Substitutions in a nanobody directed at a DUF6922 domain-containing protein

The target was a DUF6922 domain-containing protein from Bacteroidota.

Target sequence: MDFENLDYDKKAKFVIERVFERGDVPDIRNCRRYYGDEKVSEVLLNAKFLPEIRMYLAAAVIDRPLEDFRCYKLRQSNPGLFPY

Starting nanobody, numbered sequentially along the chain: QVQLVESGGGLVQAGGSLRLSCAASGFTFSDYSINWFRRAPGKEREFVAAILAGLDLAFYTDSVQGRFTISRDHAKNTVSLQMNSLRPEDTAVYYCAASFGLSFDDFPYWGQGTRVTVSA

Predicted starting complex, target first:
């Protein structure tokens, strides 16, 4: 896919999810500064998957309960489908 | 030589509190995320809490959220885990581990563990 042709929301979703899934502290800090906390929260709450410890990290970063996260709800509904 | 040493474990009644400590020698915690893991009898180690280098952010697994507090003392080069409202299911050997950055799959440094027993 040509990244330059993706709209802002799709580019934001792709970057934010990758940063929280695999990034380090500077990546998270820069990501929050660039997209703003509102956009970062929107993307993270709607992400289908984050590694378990990364999900806890995301909840703390955006200051939201785990129950608001799509990936948490999917894990609760499908406990055998997610790597531990 | 890098070394982590846990202390503060013991026997406590349900509803009680304990404070665990993790002291580092041979390096400073400022470059590392410090994690607490625990292993209950017959179970694998599980994540409990972490405090991150650089973000000054702490986070926890669901089962301990609101009951446990992790904190860092830069002057003493220690990390503490305050455990309140303890339950029998918190019974485990608790381990301190250091990871570089946010590498949750690679912990080069571990302590020996400190045993926590919570009686009904």

All structures and effects on binding were predicted by computation, and none was measured experimentally.

1. The first substitution, L57S, replaced a leucine in the binder's CDR2 loop that rested against target A60 and V61. Predicted affinity decreased, and the starting design remained the running best. The variant could not be placed reliably on the target, but a small, polar serine probably covered this nonpolar helical surface less well.

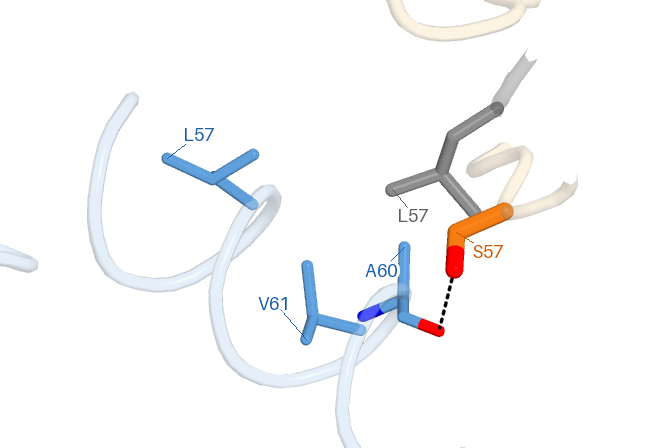
Binder substitution L57S, with the old side chain in gray, the new one in orange, and target L57, A60 and V61 in blue. Dashes in these pictures mark polar contacts in a single prediction; the text counts only contacts that most of the models share.

2. G54N in CDR2 was combined with L102R in CDR3. The G54 backbone had hydrogen-bonded to target R29, while L102 lay against target D24, V25 and R54 and made backbone hydrogen bonds to D24 and R54. Predicted affinity was essentially unchanged, and neither substitution was kept. N54 had no stable contact and R102 touched target P26, while binder F104 reached target L57 and binder D105 formed a salt bridge with target R54. These gains may have offset the losses.

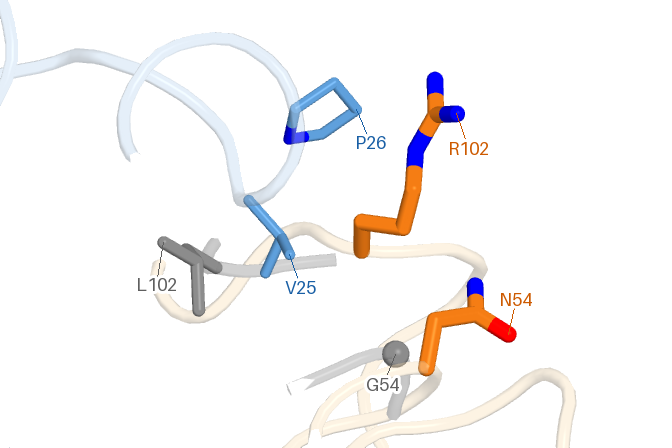
L102R and G54N near target V25 and P26, with the old binder superimposed on the new pose.

3. G54Y placed tyrosine at the binder glycine whose backbone bonded to target R29. The variant underperformed in silico and was set aside. Its binding mode was uncertain, so a poor fit of the bulky ring was only a possible explanation.

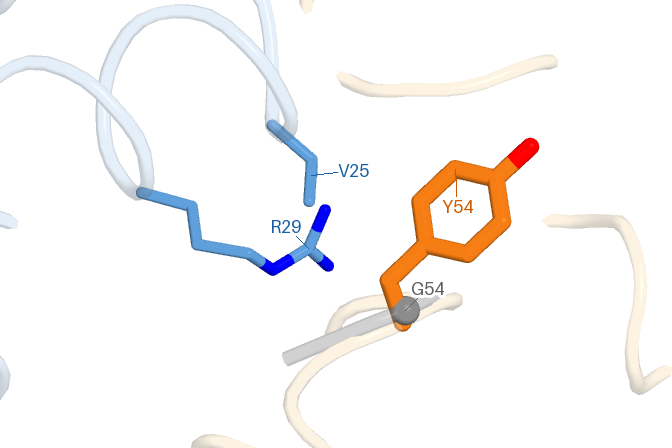
G54Y near target V25 and R29, with the variant superimposed on the earlier design's pose.

4. L52D put aspartate in place of a CDR2 leucine that only grazed target L57. This was predicted to impair binding, and leucine stayed. No dependable complex emerged, although a charge beside a hydrophobic target residue would plausibly lose water without finding a partner.

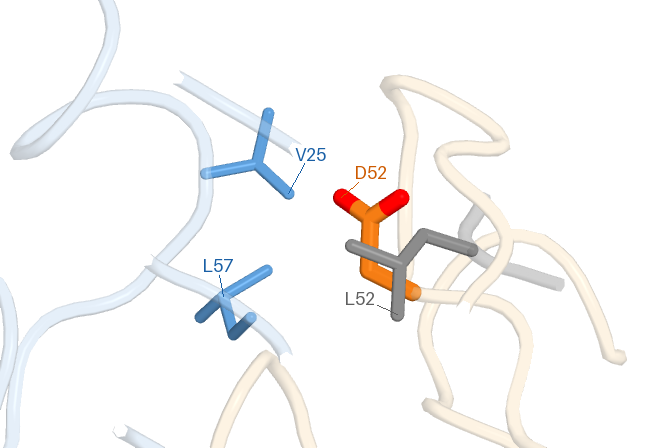
Binder substitution L52D beside target V25 and L57.

5. G54E introduced glutamate at the glycine that hydrogen-bonded to target R29. Predicted affinity increased greatly, and the variant became the running best. E54 packed against target V25, and D62 in the binder's framework gained packing with target Y72. Glutamate's methylene groups may have covered the valine while its charge complemented nearby target R29, although no salt bridge appeared at this step.

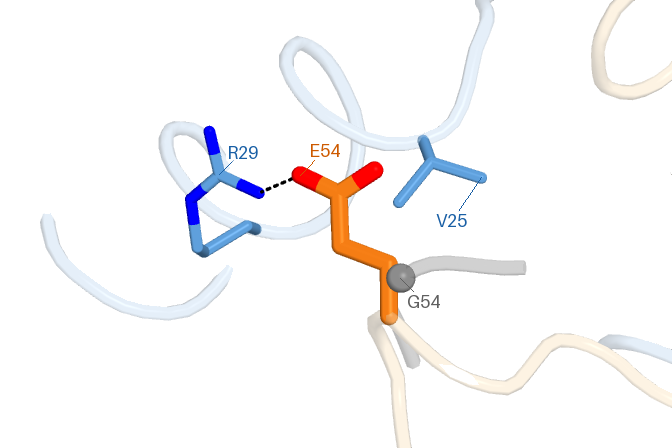
Binder substitution G54E beside target V25 and R29.

6. S103N and D106N altered two CDR3 residues, neither of which had a persistent contact with the target. Together they were expected to enhance affinity, and both were carried forward. Neither asparagine engaged the target steadily, so the contacts did not explain the gain or show which substitution mattered.

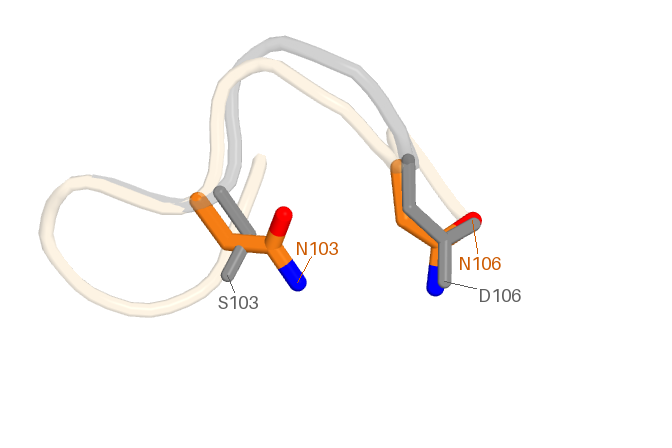
S103N and D106N in the binder, with no target residue close enough to be drawn.

7. E54G removed the side chain lying against target V25, while P108D replaced a CDR3 proline with no regular target contact. Predicted affinity decreased sharply, and the pair was discarded. Neither new residue held a contact, and binder L102 lost its packing with target L57, although binder F37 now met target I53. Given step 5, losing glutamate was the likely cause, but P108D could have contributed.

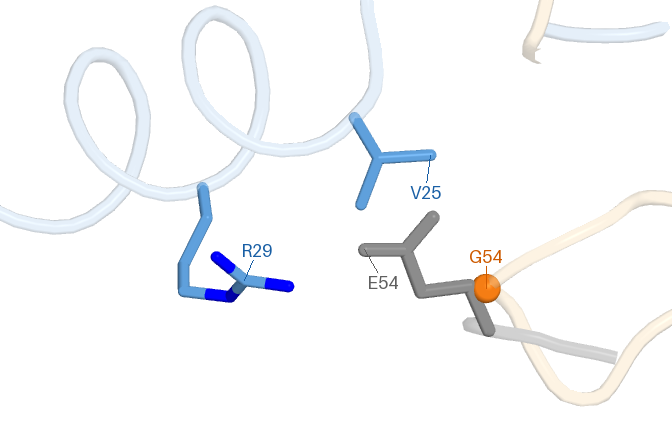
Binder substitution E54G beside target V25 and R29.

8. The next step paired L57I with L102A. In the running best, binder L57 touched target A60, while L102 packed against target D24, V25 and L57 and bonded through its backbone to target D24 and R54. The pair was predicted to improve binding and joined the running best. I57 contacted target V61, A102 kept the backbone bonds and the D24 packing, and binder L52 settled against target V25 and L57. Alanine may have made room for L52, although neither substitution was tested alone.

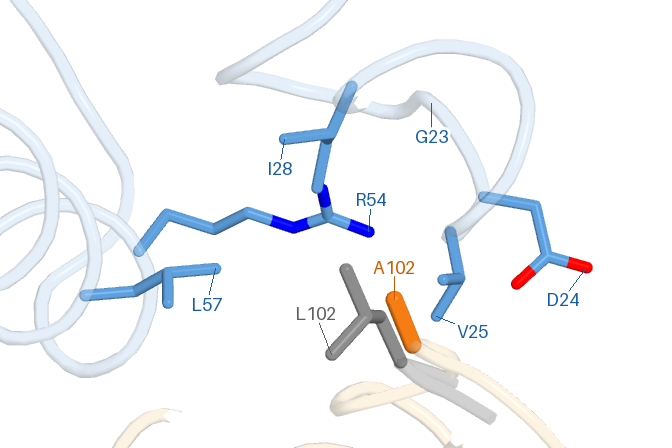
Binder substitution L102A among target G23, D24, V25, I28, R54 and L57.

9. A53L and F59W enlarged two CDR2 residues: A53 had brushed target V25, and F59 had packed against target I53, Y56 and L57. The variant underperformed badly in silico and was dropped. Its position on the target was unresolved, and either larger side chain might have crowded the interface.

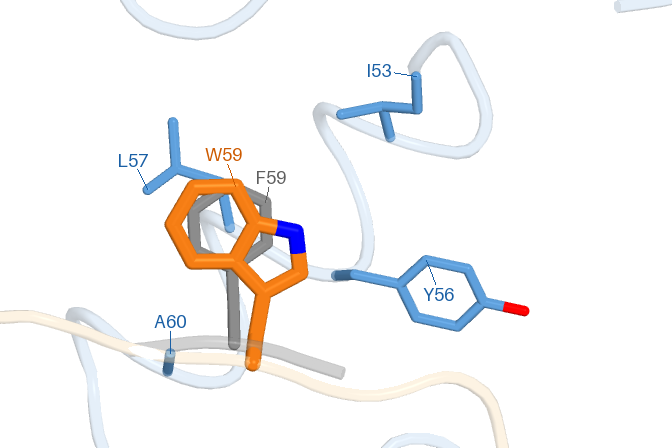
Binder substitution F59W beside target I53, Y56, L57 and A60.

10. F59L changed only the phenylalanine that covered target I53, Y56 and L57. It was expected to reduce affinity, so phenylalanine was retained. Leucine still reached target Y56 and L57 but not I53. Binder L52 also lost its packing with target V25 and L57, as did binder E54 with V25. The phenyl ring therefore seemed both to span its patch and to help seat the rest of CDR2.

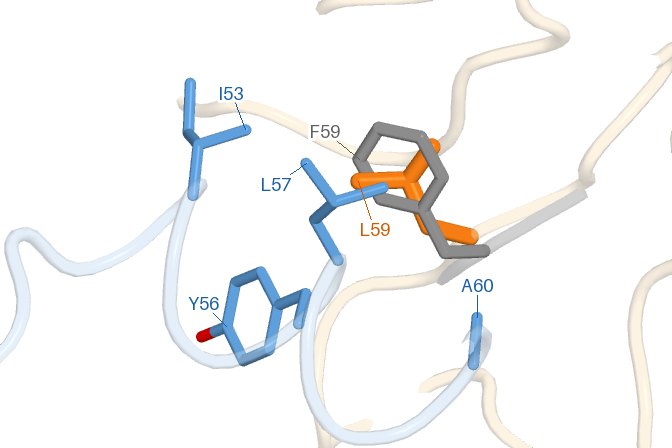
Binder substitution F59L beside target I53, Y56, L57 and A60.

11. E54G and A102L restored two starting residues. By now E54 formed a salt bridge with target R29 as well as touching V25, while A102 lay against target D24 and made backbone bonds to D24 and R54. A large decrease in predicted affinity followed, leaving the running best unchanged. G54 had no lasting contact, and although L102 added packing with target V25, R54 and L57, binder L52 lost V25. As in step 7, the missing glutamate probably mattered, and leucine's extra contacts did not compensate.

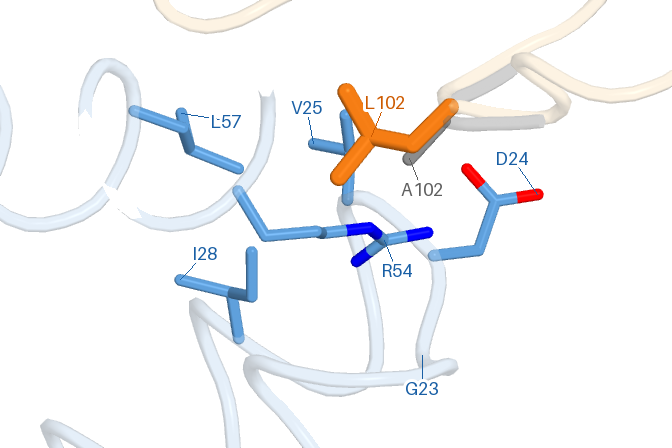
Binder substitution A102L among target G23, D24, V25, I28, R54 and L57.

12. L52Y and E54R replaced the leucine on target V25 and L57 and the glutamate that touched target V25 and paired with R29. They were predicted to impair binding severely and were not kept. No reliable arrangement was found for the complex. Arginine may have repelled target R29, and tyrosine may have been too large for the leucine's site.

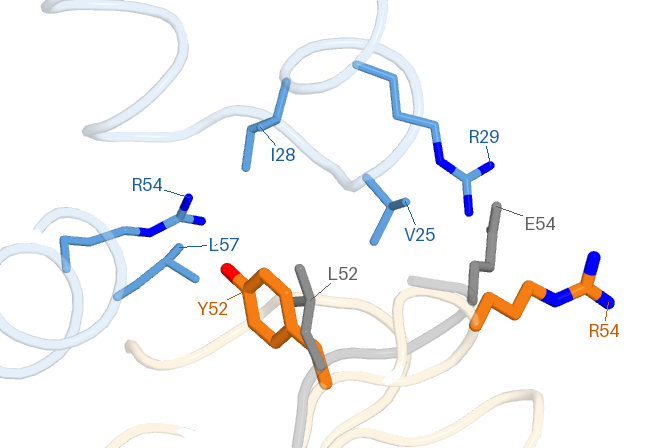
L52Y and E54R beside target V25, I28, R29, R54 and L57.

13. A58V changed a CDR2 alanine in marginal contact with target A60, and F104W changed a CDR3 phenylalanine resting on target I53 and R54. Predicted affinity decreased steeply, and both were rejected. V58 remained peripheral, whereas W104 spread across target V25, I53, R54 and L57. Binder L52 lost target L57, and A102 lost its backbone bonds to target D24 and R54. The larger ring appeared to gain contact at its neighbours' expense, though its effect was not isolated.

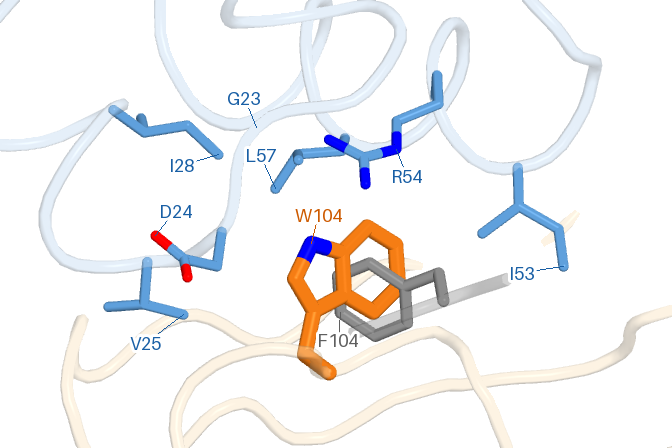
F104W near target D24, V25, I53, R54 and L57, with the old binder superimposed on the new pose.

14. F59R exchanged the binder ring lying on target I53, Y56 and L57 for arginine. This was expected to reduce affinity greatly, and the running best stood. The variant had no trustworthy pose. A flexible, charged side chain was presumably ill suited to this largely hydrophobic helix face.

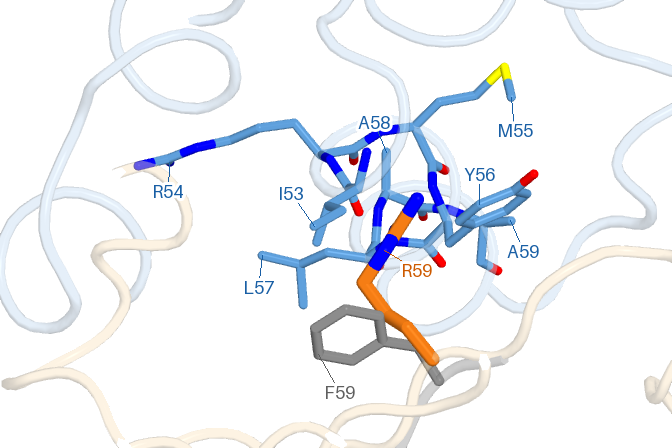
F59R beside target I53 through A59, with the variant superimposed on the earlier design's pose.

15. G101H and F104Q were made together in CDR3, where G101 had skimmed target D24 and V25 and F104 had packed against target I53 and R54. In silico, the pair underperformed by a wide margin and was not adopted. H101 touched target D24, Q104 kept only target I53, and binder E54 lost its salt bridge with target R29. Reduced aromatic packing, displacement by the histidine, or both could have been responsible.

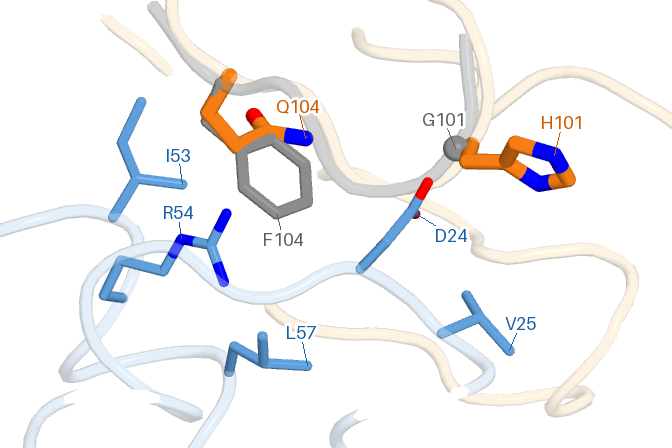
F104Q and G101H beside target D24, V25, I53, R54 and L57.

16. L55E placed glutamate at a CDR2 leucine that contacted target V25. Predicted affinity stayed about level, and the running best kept leucine. E55 traded the valine contact for a salt bridge with target R29. The exchange may have brought no net benefit because R29 already had a partner in binder E54.

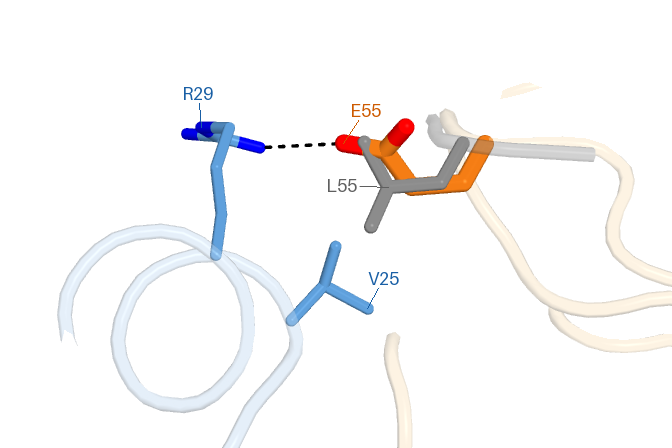
Binder substitution L55E beside target V25 and R29.

17. L52M substituted methionine for the binder leucine packed against target V25 and L57. The change was predicted to impair binding and was left out. M52 retained target L57 but lost V25, suggesting that branched leucine bridged the two better than a more flexible, unbranched chain.

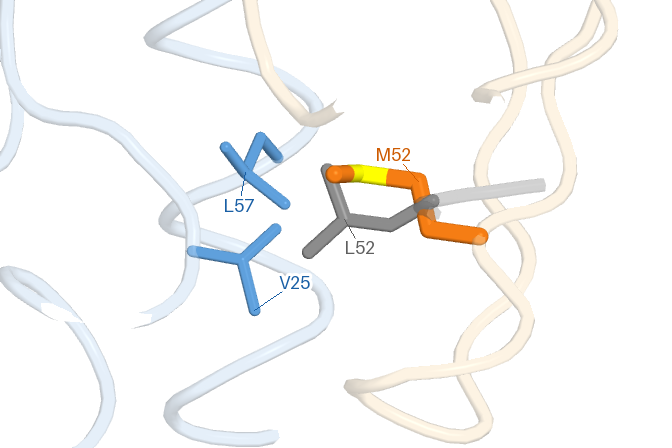
Binder substitution L52M beside target V25 and L57.

18. L52F was combined with E54M, altering the leucine on target V25 and L57 and the glutamate engaged with target V25 and R29. Predicted affinity decreased markedly, and neither was retained. The complex could not be modelled with confidence. Methionine could not form the salt bridge and phenylalanine may have overfilled its site, but the two effects were not separable.

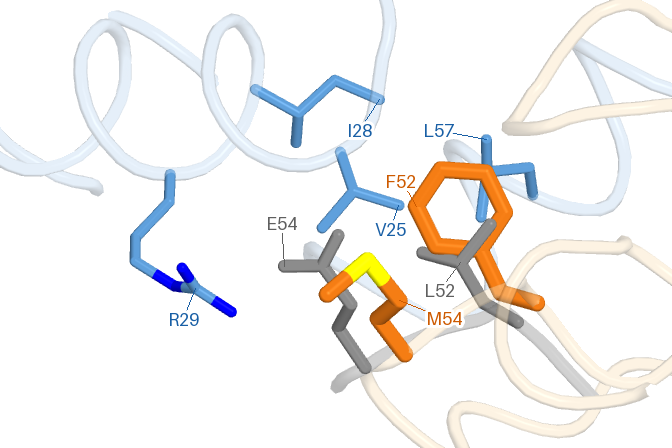
L52F and E54M beside target V25, I28, R29 and L57.

The best design overall was that of step 8, carrying G54E, L57I, L102A, S103N and D106N. It far outperformed the starting nanobody in silico, and its interface was predicted with confidence.

Final sequence: QVQLVESGGGLVQAGGSLRLSCAASGFTFSDYSINWFRRAPGKEREFVAAILAELDIAFYTDSVQGRFTISRDHAKNTVSLQMNSLRPEDTAVYYCAASFGANFDNFPYWGQGTRVTVSA

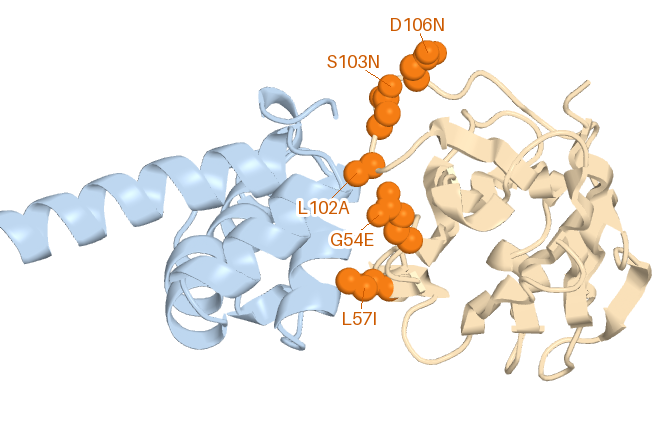
The whole final complex, with the target in pale blue, the binder in pale orange, and side chains that differ from the start as orange spheres.

The predictions favored closely fitted hydrophobic side chains over target V25, I53, Y56, L57 and V61, together with an acidic partner for target R29. Glutamate at binder position 54 gave the clearest single gain in predicted affinity, and in the final model it both touched V25 and paired with R29. A second glutamate at position 55 offered no advantage over leucine. Binder position 59 favored phenylalanine and position 52 leucine, while position 57 suited leucine or isoleucine over serine.

In CDR3, the favored arrangement had alanine at 102, bonding through its backbone to target D24 and R54, and phenylalanine at 104 against target I53 and R54, although both preferences rested on paired substitutions. The asparagines at 103 and 106 were favored jointly, for no evident structural reason. Binder framework residues F47, T61 and D62 completed the modelled interface across target I53, Y56, L66 and Y72, but were never varied.

The predictions argued against giving up binder E54, and against charged or small polar residues at the hydrophobic positions 52, 57 and 59. They also suggested caution with bulk: every variant with a new or larger aromatic ring at binder position 52, 54, 59 or 104 underperformed in silico, though most carried a second substitution.